# A nanobody on FeoA: reading an interface one change at a time

Our target is ferrous iron transport protein A (FeoA) from Eubacteriales, a small protein linked to bacterial iron uptake. The binder is a nanobody. The structures and the shifts in binding described here are all computed; nobody has measured them.

Target sequence: MLKLNECAIGGRYVVDSVQVDEGITRRLEALGVNEGTPVNILNKKGSGSVIIKVRGTRLALGKRLSDGITVREEHGV

Starting design: QVQLQESGGGLVQAGGSLRLSCAASGSILSRATVGWYRQAPGKEREQVAGIGREGFTGYADSVKGRFTISRDNDTVYLQMNSLKPEDTAVYYCAAYVSYRSSGLRGKRYWGQGTQVTVSS

The two are predicted to dock like this:
Amino acid sequence: MLKLNECAIGGRYVVDSVQVDEGITRRLEALGVNEGTPVNILNKKGSGSVIIKVRGTRLALGKRLSDGITVREEHGV
Amino acid sequence: QVQLQESGGGLVQAGGSLRLSCAASGSILSRATVGWYRQAPGKEREQVAGIGREGFTGYADSVKGRFTISRDNDTVYLQMNSLKPEDTAVYYCAAYVSYRSSGLRGKRYWGQGTQVTVSS
Repeated sequence: MLKLNECAIGGRYVVDSVQVDEGITRRLEALGVNEGTPVNILNKKGSGSVIIKVRGTRLALGKRLSDGITVREEHGV
Repeated sequence: QVQLQESGGGLVQAGGSLRLSCAASGSILSRATVGWYRQAPGKEREQVAGIGREGFTGYADSVKGRFTISRDNDTVYLQMNSLKPEDTAVYYCAAYVSYRSSGLRGKRYWGQGTQVTVSS
């Protein structure tokens, strides 16, 4: 289990949990970010922000959000 | 065991280009998430580029627009253009292979590193 900001750039992961304010959680869910959602890591910034690609859309998640999202590595073949 | 080997490092003047290569024993790189990392003296190792199993790529801000990661079957490349003295570091390739089970992290294999020195 990894925090989103611990993921490798270029990697693909699956969202395990979202531990942020309920209102923000609902907005993330509306954008397609919830438990079980696959994400790709585009970039990681020195500020702690993470840029992800979800369902074809790029999302920039600030440090607070990136610290509150945990993921697991997608099983490879 | 898996062995990764970087090549293509060297001394280059600022503004120049180098292309690094990463090869592995076996066909592991065609099925792995592969990253290029660098470590300058006295600094922490940082990831500069990554390429996923499906060909998805990503870059650190410090190199975006100048570096390009690519894969040709079992060889991964890092094309480095417009090099700056700040890019001076030992460059490592790393491969992330399959996640074994829920709760366990995948195994990461590292190369030995190749020196890149950019003079002004």

Residues are numbered sequentially along each chain, not by an antibody scheme.

## The starting design

The nanobody lies along an edge of the target. In CDR2, Phe56 packs on the target's Gly10, Asn40, Ile41, Leu42 and Lys53, while the backbones of Gly52 and Tyr59 hydrogen-bond with those of target Gly10 and Leu42. Beside them, binder Asp61 forms a salt bridge with target Lys45 and a hydrogen bond to Asn43, and Gln47 packs on Ala8 and Ile9. From CDR3, Tyr96 reaches target Glu73. This is our first reference.

## Y96D

The first change is in CDR3. Tyr96 packs on the target's Glu73 and hydrogen-bonds to it; aspartate is smaller and negatively charged.

This design is predicted to bind more tightly, and it becomes the reference. Asp96 only grazes target Ala8 and Tyr13, while Glu54 of the binder gains a hydrogen bond to target Asn40. Those contacts don't fully explain the gain, since a direct bond to Glu73 is lost.

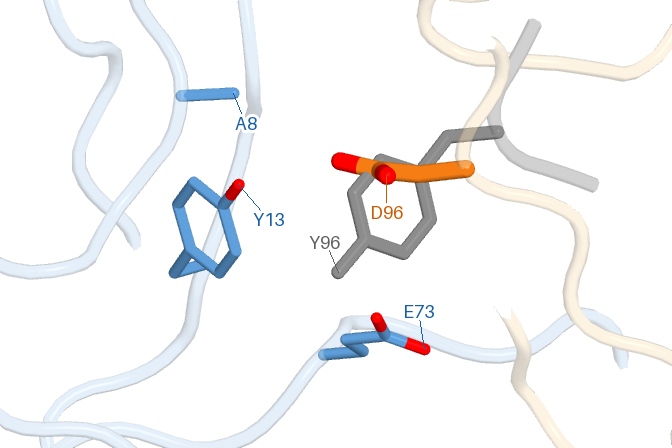
Close-up of Y96D, with the old side chain in gray, the new one in orange, and target residues Ala8, Tyr13 and Glu73 in blue. Each close-up shows one of several predicted models, with close polar atoms joined by dashes; only those that persist from model to model count as bonds in the text.

## E54S/F56A/R100Y

Now three changes at once. In the reference, Glu54 packs on target Arg12 and hydrogen-bonds to Asn40, Phe56 fills its place in CDR2, and Arg100 in CDR3 lightly touches Gly76.

Predicted binding is far weaker, and the reference stays. The model no longer settles on a definite placement for the binder. Alanine leaves little of the large aromatic surface at 56, which may contribute, but the three changes can't be separated here.

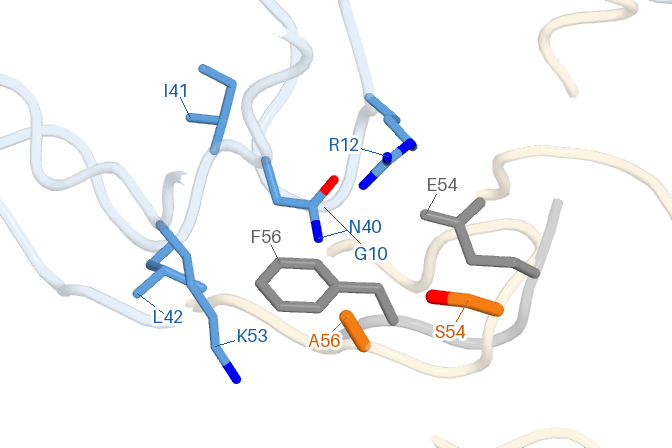
Close-up of F56A and E54S, with target residues Gly10, Arg12, Asn40, Ile41, Leu42 and Lys53.

## F56Y

Here position 56 changes alone. Phe56 still packs on target Gly10, Asn40, Ile41, Leu42 and Lys53. Tyrosine keeps the aromatic ring and adds one hydroxyl group.

The change is expected to reduce affinity by a large margin, so it is not kept. Tyr56 packs only on Asn40 and Leu42. The likely reason is that the added polar group suits this packed spot poorly.

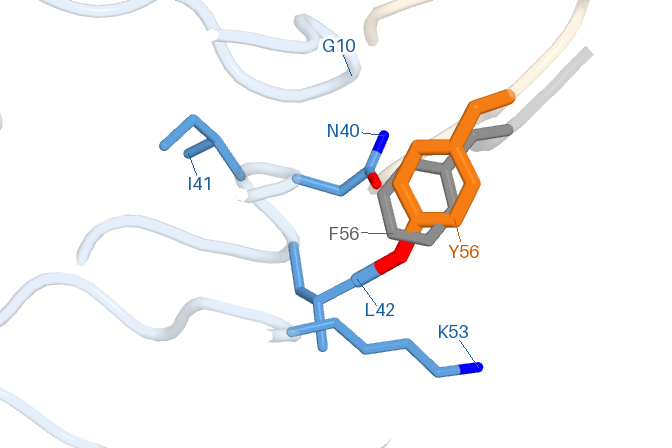
Close-up of F56Y, with target residues Gly10, Asn40, Ile41, Leu42 and Lys53.

## G52D/Y59P/G106S

Two of these changes fall where backbone pairs with backbone: Gly52 with target Gly10, and Tyr59 with target Leu42. The third, Gly106 in CDR3, sits at the fringe of Glu73.

This design is predicted to bind far more weakly, and the reference is unchanged. No reliable arrangement of the interface emerges. Proline lacks the backbone hydrogen that other residues carry, so Pro59 may disturb the pairing with Leu42, though the trio hides each change's share.

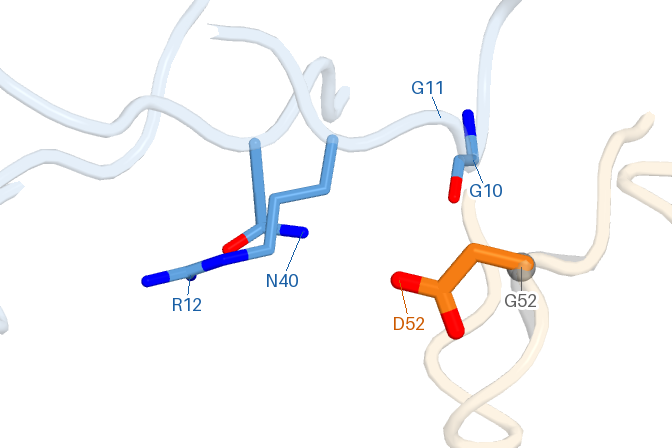
Close-up of G52D, laid onto the earlier design's pose, with target residues Gly10, Gly11, Arg12 and Asn40.

## R100K

Arg100 makes only light contact with target Gly76. Lysine keeps the positive charge on a differently shaped side chain.

Predicted binding is about the same, and the reference stays as it is. Lys100 packs on target Val77 and pairs with it backbone to backbone, and binder Arg53 now packs on Gly76. With the charge preserved, a near-neutral result is plausible, even though the added contacts bring no clear benefit.

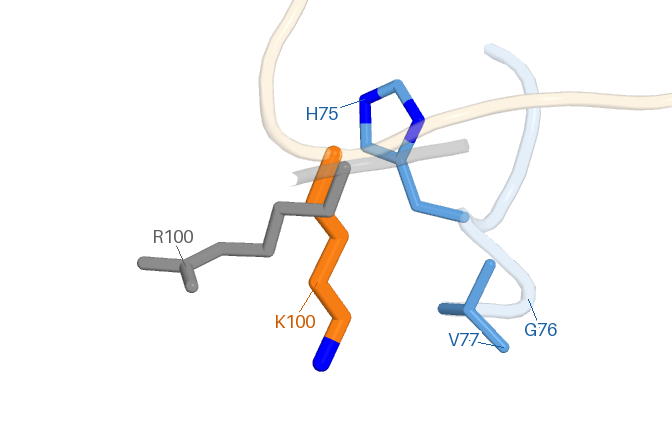
Close-up of R100K, with target residues His75, Gly76 and Val77.

## G52R/F56S

We return to CDR2 with a pair. Gly52 holds its backbone hydrogen bond with target Gly10, and Phe56 packs across Gly10, Asn40, Ile41, Leu42 and Lys53. Arginine is long and charged; serine is small and polar.

The pair is predicted to impair binding severely, and neither change is carried forward. The modelled interface loses its definition. Serine can't replace the phenylalanine's bulk, and arginine may crowd the strand, but this design doesn't say which matters more.

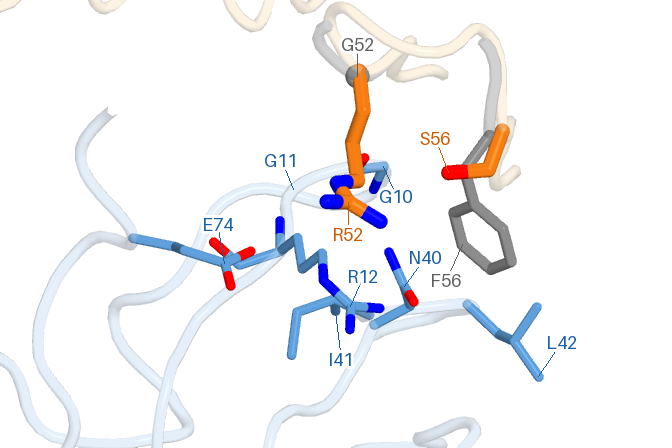
Close-up of F56S and G52R, laid onto the earlier design's pose, with target residues Gly10, Gly11, Arg12, Asn40, Ile41, Leu42 and Glu74.

## D96L/S98R

Both changes are in CDR3. Asp96 lightly touches target Ala8 and Tyr13, and Ser98 hydrogen-bonds to Glu73. Leucine removes a charge; arginine introduces one opposite to Glu73's.

This design is expected to be a far weaker binder, and the reference holds. Yet Arg98 gains a salt bridge with target Glu73, hydrogen bonds to His75 and to the backbones of Glu73 and Glu74, and packing on all three. Leu96 barely meets Glu73, and Glu54 loses its bond to Asn40. The new contacts plainly don't account for the result.

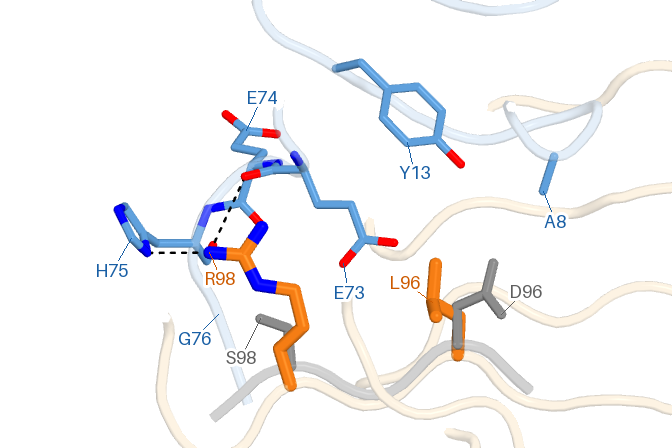
Close-up of S98R and D96L, with target residues Ala8, Tyr13, Glu73, Glu74, His75 and Gly76.

## E54K/Y59K

Two lysines enter CDR2. Glu54 packs on target Arg12 and hydrogen-bonds to Asn40; Tyr59 pairs with Leu42 through its backbone.

Predicted binding is weaker, so the reference remains. Lys59 keeps the backbone bond, whereas Lys54 has no steady contact with the target. Reversing the charge near positive Arg12 is a likely part of the problem, although Y59K may contribute too.

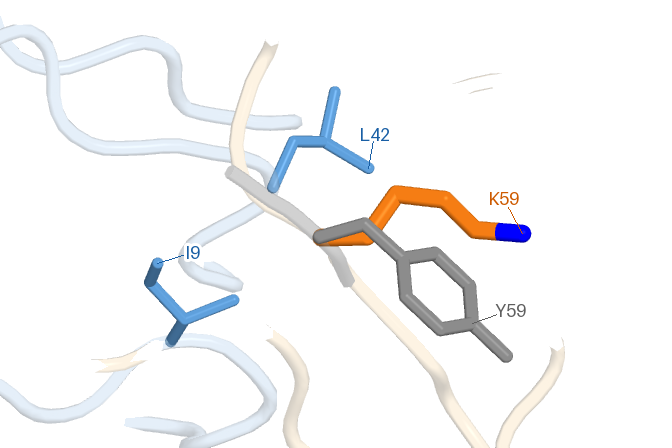
Close-up of Y59K, with target residues Ile9 and Leu42.

## S98A/L104Y

In CDR3, Ser98 hydrogen-bonds to target Glu73, and Leu104 has no lasting contact. Alanine gives up a hydroxyl group; tyrosine adds an aromatic ring.

This pair is predicted to improve binding, and both changes pass into the reference. Ala98 packs on target Glu73 and His75 and pairs with Gly76 through its backbone. Tyr104 packs on Met1 and Arg72 and pairs with Glu73. Arg53 also packs on Gly76, while Asp96 now sits near like-charged Glu73. The wider contact probably helps, with credit shared between the two.

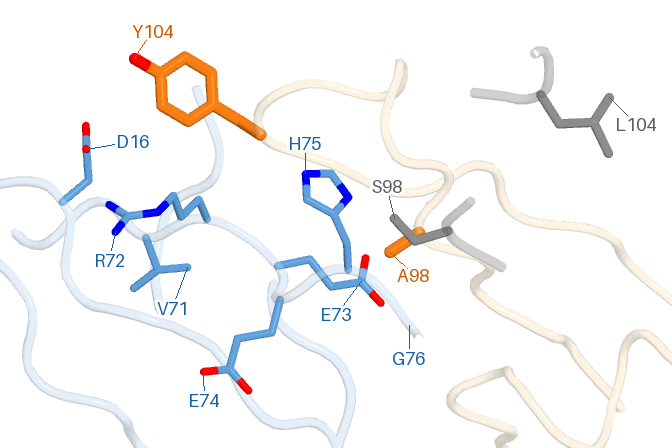
Close-up of S98A and L104Y, with target residues Asp16, Val71, Arg72, Glu73, Glu74, His75 and Gly76.

## G58I

Gly58, in CDR2, lies lightly against target Ile9, Gly10 and Leu42. Isoleucine puts a branched, greasy side chain there.

The change is expected to reduce affinity greatly, and it is dropped. The model offers no dependable pose. Since glycine has no side chain, the simplest inference is that isoleucine is too bulky for this close approach.

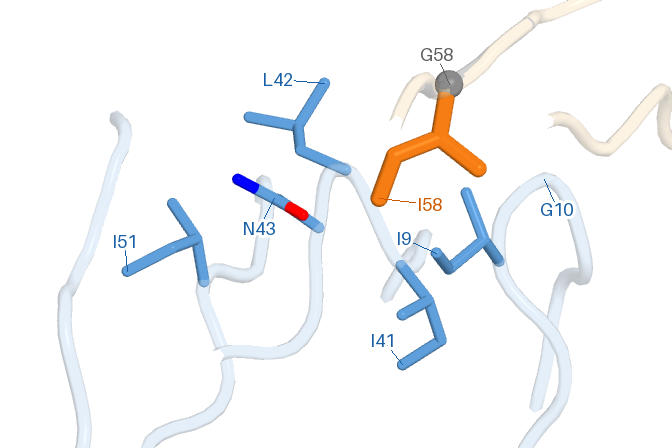
Close-up of G58I, laid onto the earlier design's pose, with target residues Ile9, Gly10, Ile41, Leu42, Asn43 and Ile51.

## Y104T/G106P/R108K

Three more changes in CDR3. Tyr104 packs on target Met1 and Arg72 and pairs with Glu73; Gly106 makes a backbone hydrogen bond to Glu73; Arg108 just reaches Ala8.

Predicted binding is stronger, and all three changes join the reference. Locally, contact shrinks: Thr104 packs only on Arg72, Pro106 skims Leu2 and Glu73, and Lys108 touches nothing steadily. Elsewhere, binder Thr33 gains a hydrogen bond to Glu73. Proline may stiffen the loop, but the contacts don't settle the matter, and no single change earns the credit.

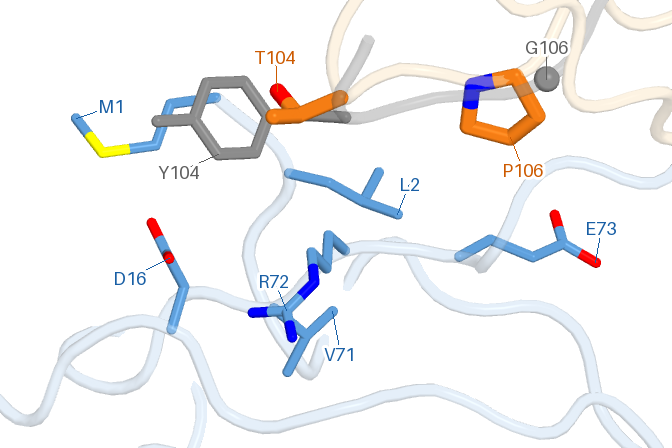
Close-up of Y104T and G106P, with target residues Met1, Leu2, Asp16, Val71, Arg72 and Glu73.

## T104R

Position 104 changes again, this time alone. Thr104 packs on target Arg72, and arginine brings length and a positive charge.

Predicted binding hardly moves, and the reference keeps its threonine. Arg104 forms a salt bridge with target Asp16 but gives up the packing on Arg72. The gain and the loss may roughly cancel.

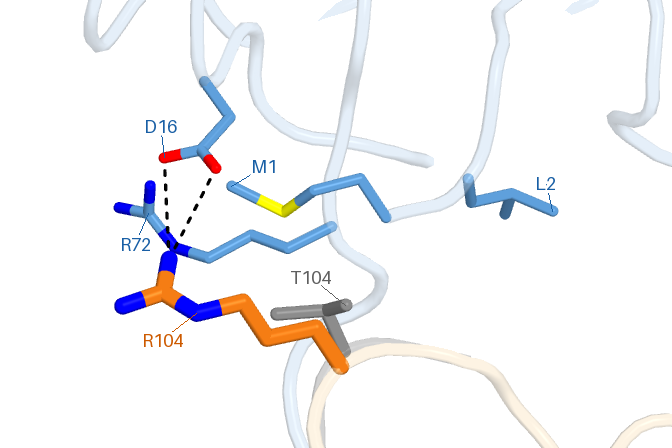
Close-up of T104R, with target residues Met1, Leu2, Asp16 and Arg72.

## D96N

Asp96 sits close to target Glu73, negative beside negative. Asparagine is almost the same size but carries no charge.

This design is predicted to bind more weakly, so Asp96 stays. Asn96 brushes Ala8 and Glu73, and Pro106 gains packing on Leu2. Meanwhile binder Arg53 loses its salt bridge with Glu73 and its packing on Gly76, and Ala98 loses His75. With size nearly constant, the missing charge is the likely cause, perhaps because it helps keep nearby positive groups in place.

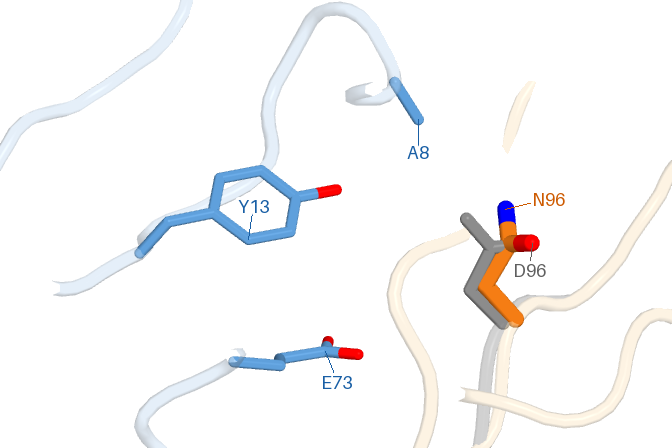
Close-up of D96N, with target residues Ala8, Tyr13 and Glu73.

## R31N

Arg31, in CDR1, lightly touches target Gly76 and Val77. Asparagine is shorter and neutral.

The computed binding is essentially level with the reference, which is retained. Asn31 still brushes Gly76, though Arg53 loses its salt bridge with Glu73. Arg31 had little contact to lose, which fits the small effect.

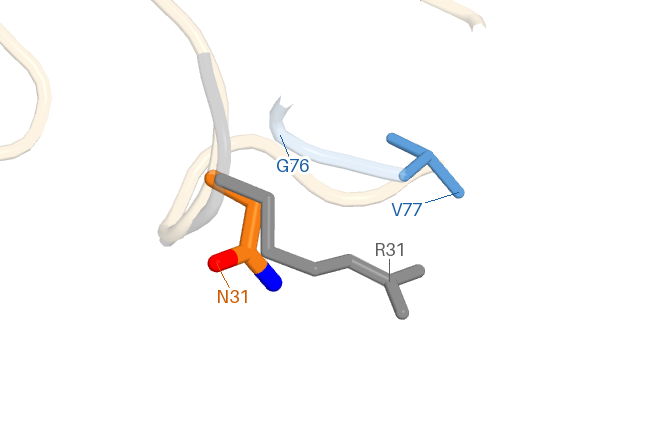
Close-up of R31N, with target residues Gly76 and Val77.

## G58R

Back to Gly58, which rests lightly against target Ile9, Gly10, Ile41 and Leu42. Arginine is long, flexible and charged.

Binding is predicted to be far weaker, and glycine stays. Once more the interface can't be placed with assurance. As with isoleucine, size is the likeliest obstacle.

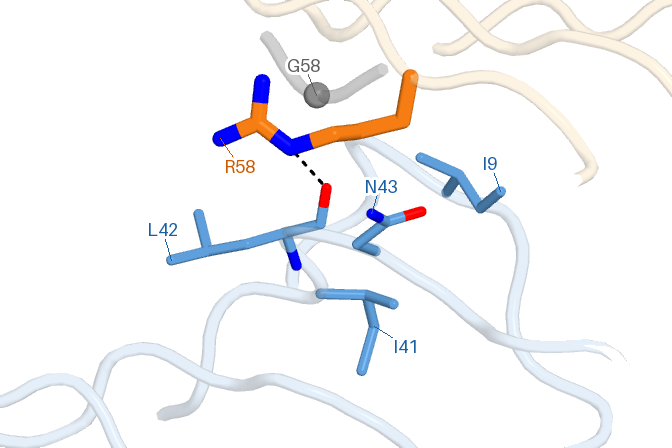
Close-up of G58R, with target residues Ile9, Ile41, Leu42 and Asn43.

## G50N/G58D/R100Y

Gly50 and Gly58 both lie lightly along the target's Ile9 and Gly10, with Gly58 also near Ile41 and Leu42. Arg100 packs on His75 and pairs with Val77 backbone to backbone.

This design is expected to be a much weaker binder, and the reference is untouched. The predicted placement falls apart. Side chains on the two glycines may crowd the interface, but G50N and R100Y are never seen alone.

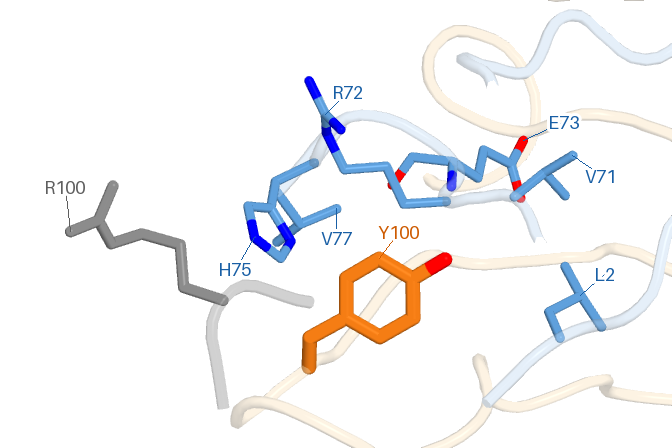
Close-up of R100Y, laid onto the earlier design's pose, with target residues Leu2, Val71, Arg72, Glu73, His75 and Val77.

## R31Q/R100K

Arg31 skims target Gly76 and Val77; Arg100 packs on His75 and pairs with Val77. Glutamine drops a charge, while lysine keeps one.

Predicted affinity is about equal to the reference's, so neither change is adopted. Gln31 packs on Val77, and Lys100 keeps both of Arg100's contacts. That continuity fits the flat outcome.

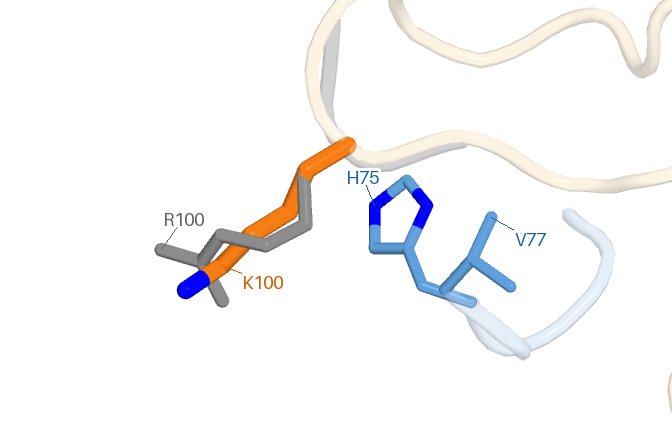
Close-up of R100K, with target residues His75 and Val77.

## The final design

The best design overall is the one reached with Y104T/G106P/R108K, which also carries Y96D and S98A. It is predicted to bind far more tightly than the starting design.

Final design: QVQLQESGGGLVQAGGSLRLSCAASGSILSRATVGWYRQAPGKEREQVAGIGREGFTGYADSVKGRFTISRDNDTVYLQMNSLKPEDTAVYYCAADVAYRSSGTRPKKYWGQGTQVTVSS

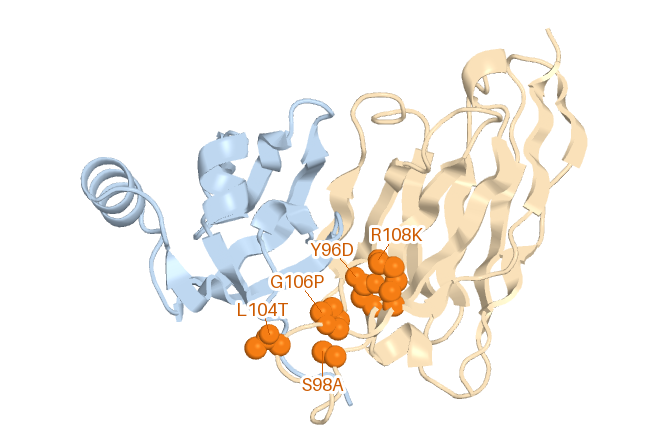
The whole final complex, with the target in pale blue, the binder in pale orange, and the side chains that differ from the start as orange spheres.

## What this target wants from a binder

The predictions favor a snug CDR2 against the target's strands. Position 56 wants phenylalanine: tyrosine alone is far worse, and the designs with alanine or serine there fail too, though in company. Position 58 wants glycine, since isoleucine and arginine each cost a great deal. Gly52 and Gly50 probably deserve the same care, but they change only in combinations. At 54, an acid near target Arg12 looks sensible and lysine doubtful, again without an isolated test.

In CDR3, position 96 favors aspartate over tyrosine and over asparagine, despite its closeness to Glu73. Alanine at 98 and proline at 106 arrive in improved groups, so their individual worth is open. Position 104 accepts threonine or arginine about equally. Position 100 tolerates arginine or lysine, and position 31 tolerates arginine or asparagine, with glutamine also level when paired with R100K.

Other contacts look valuable but are never varied: Asp61 with target Lys45, Gln47 with Ile9, and Arg105 with Glu6. Keeping them is the cautious choice.

What to avoid, then, is bulk at Gly58, any loss of phenylalanine at 56, and trust in contact lists alone. Arg98 gathers many new contacts in a design that is still predicted to bind far more weakly.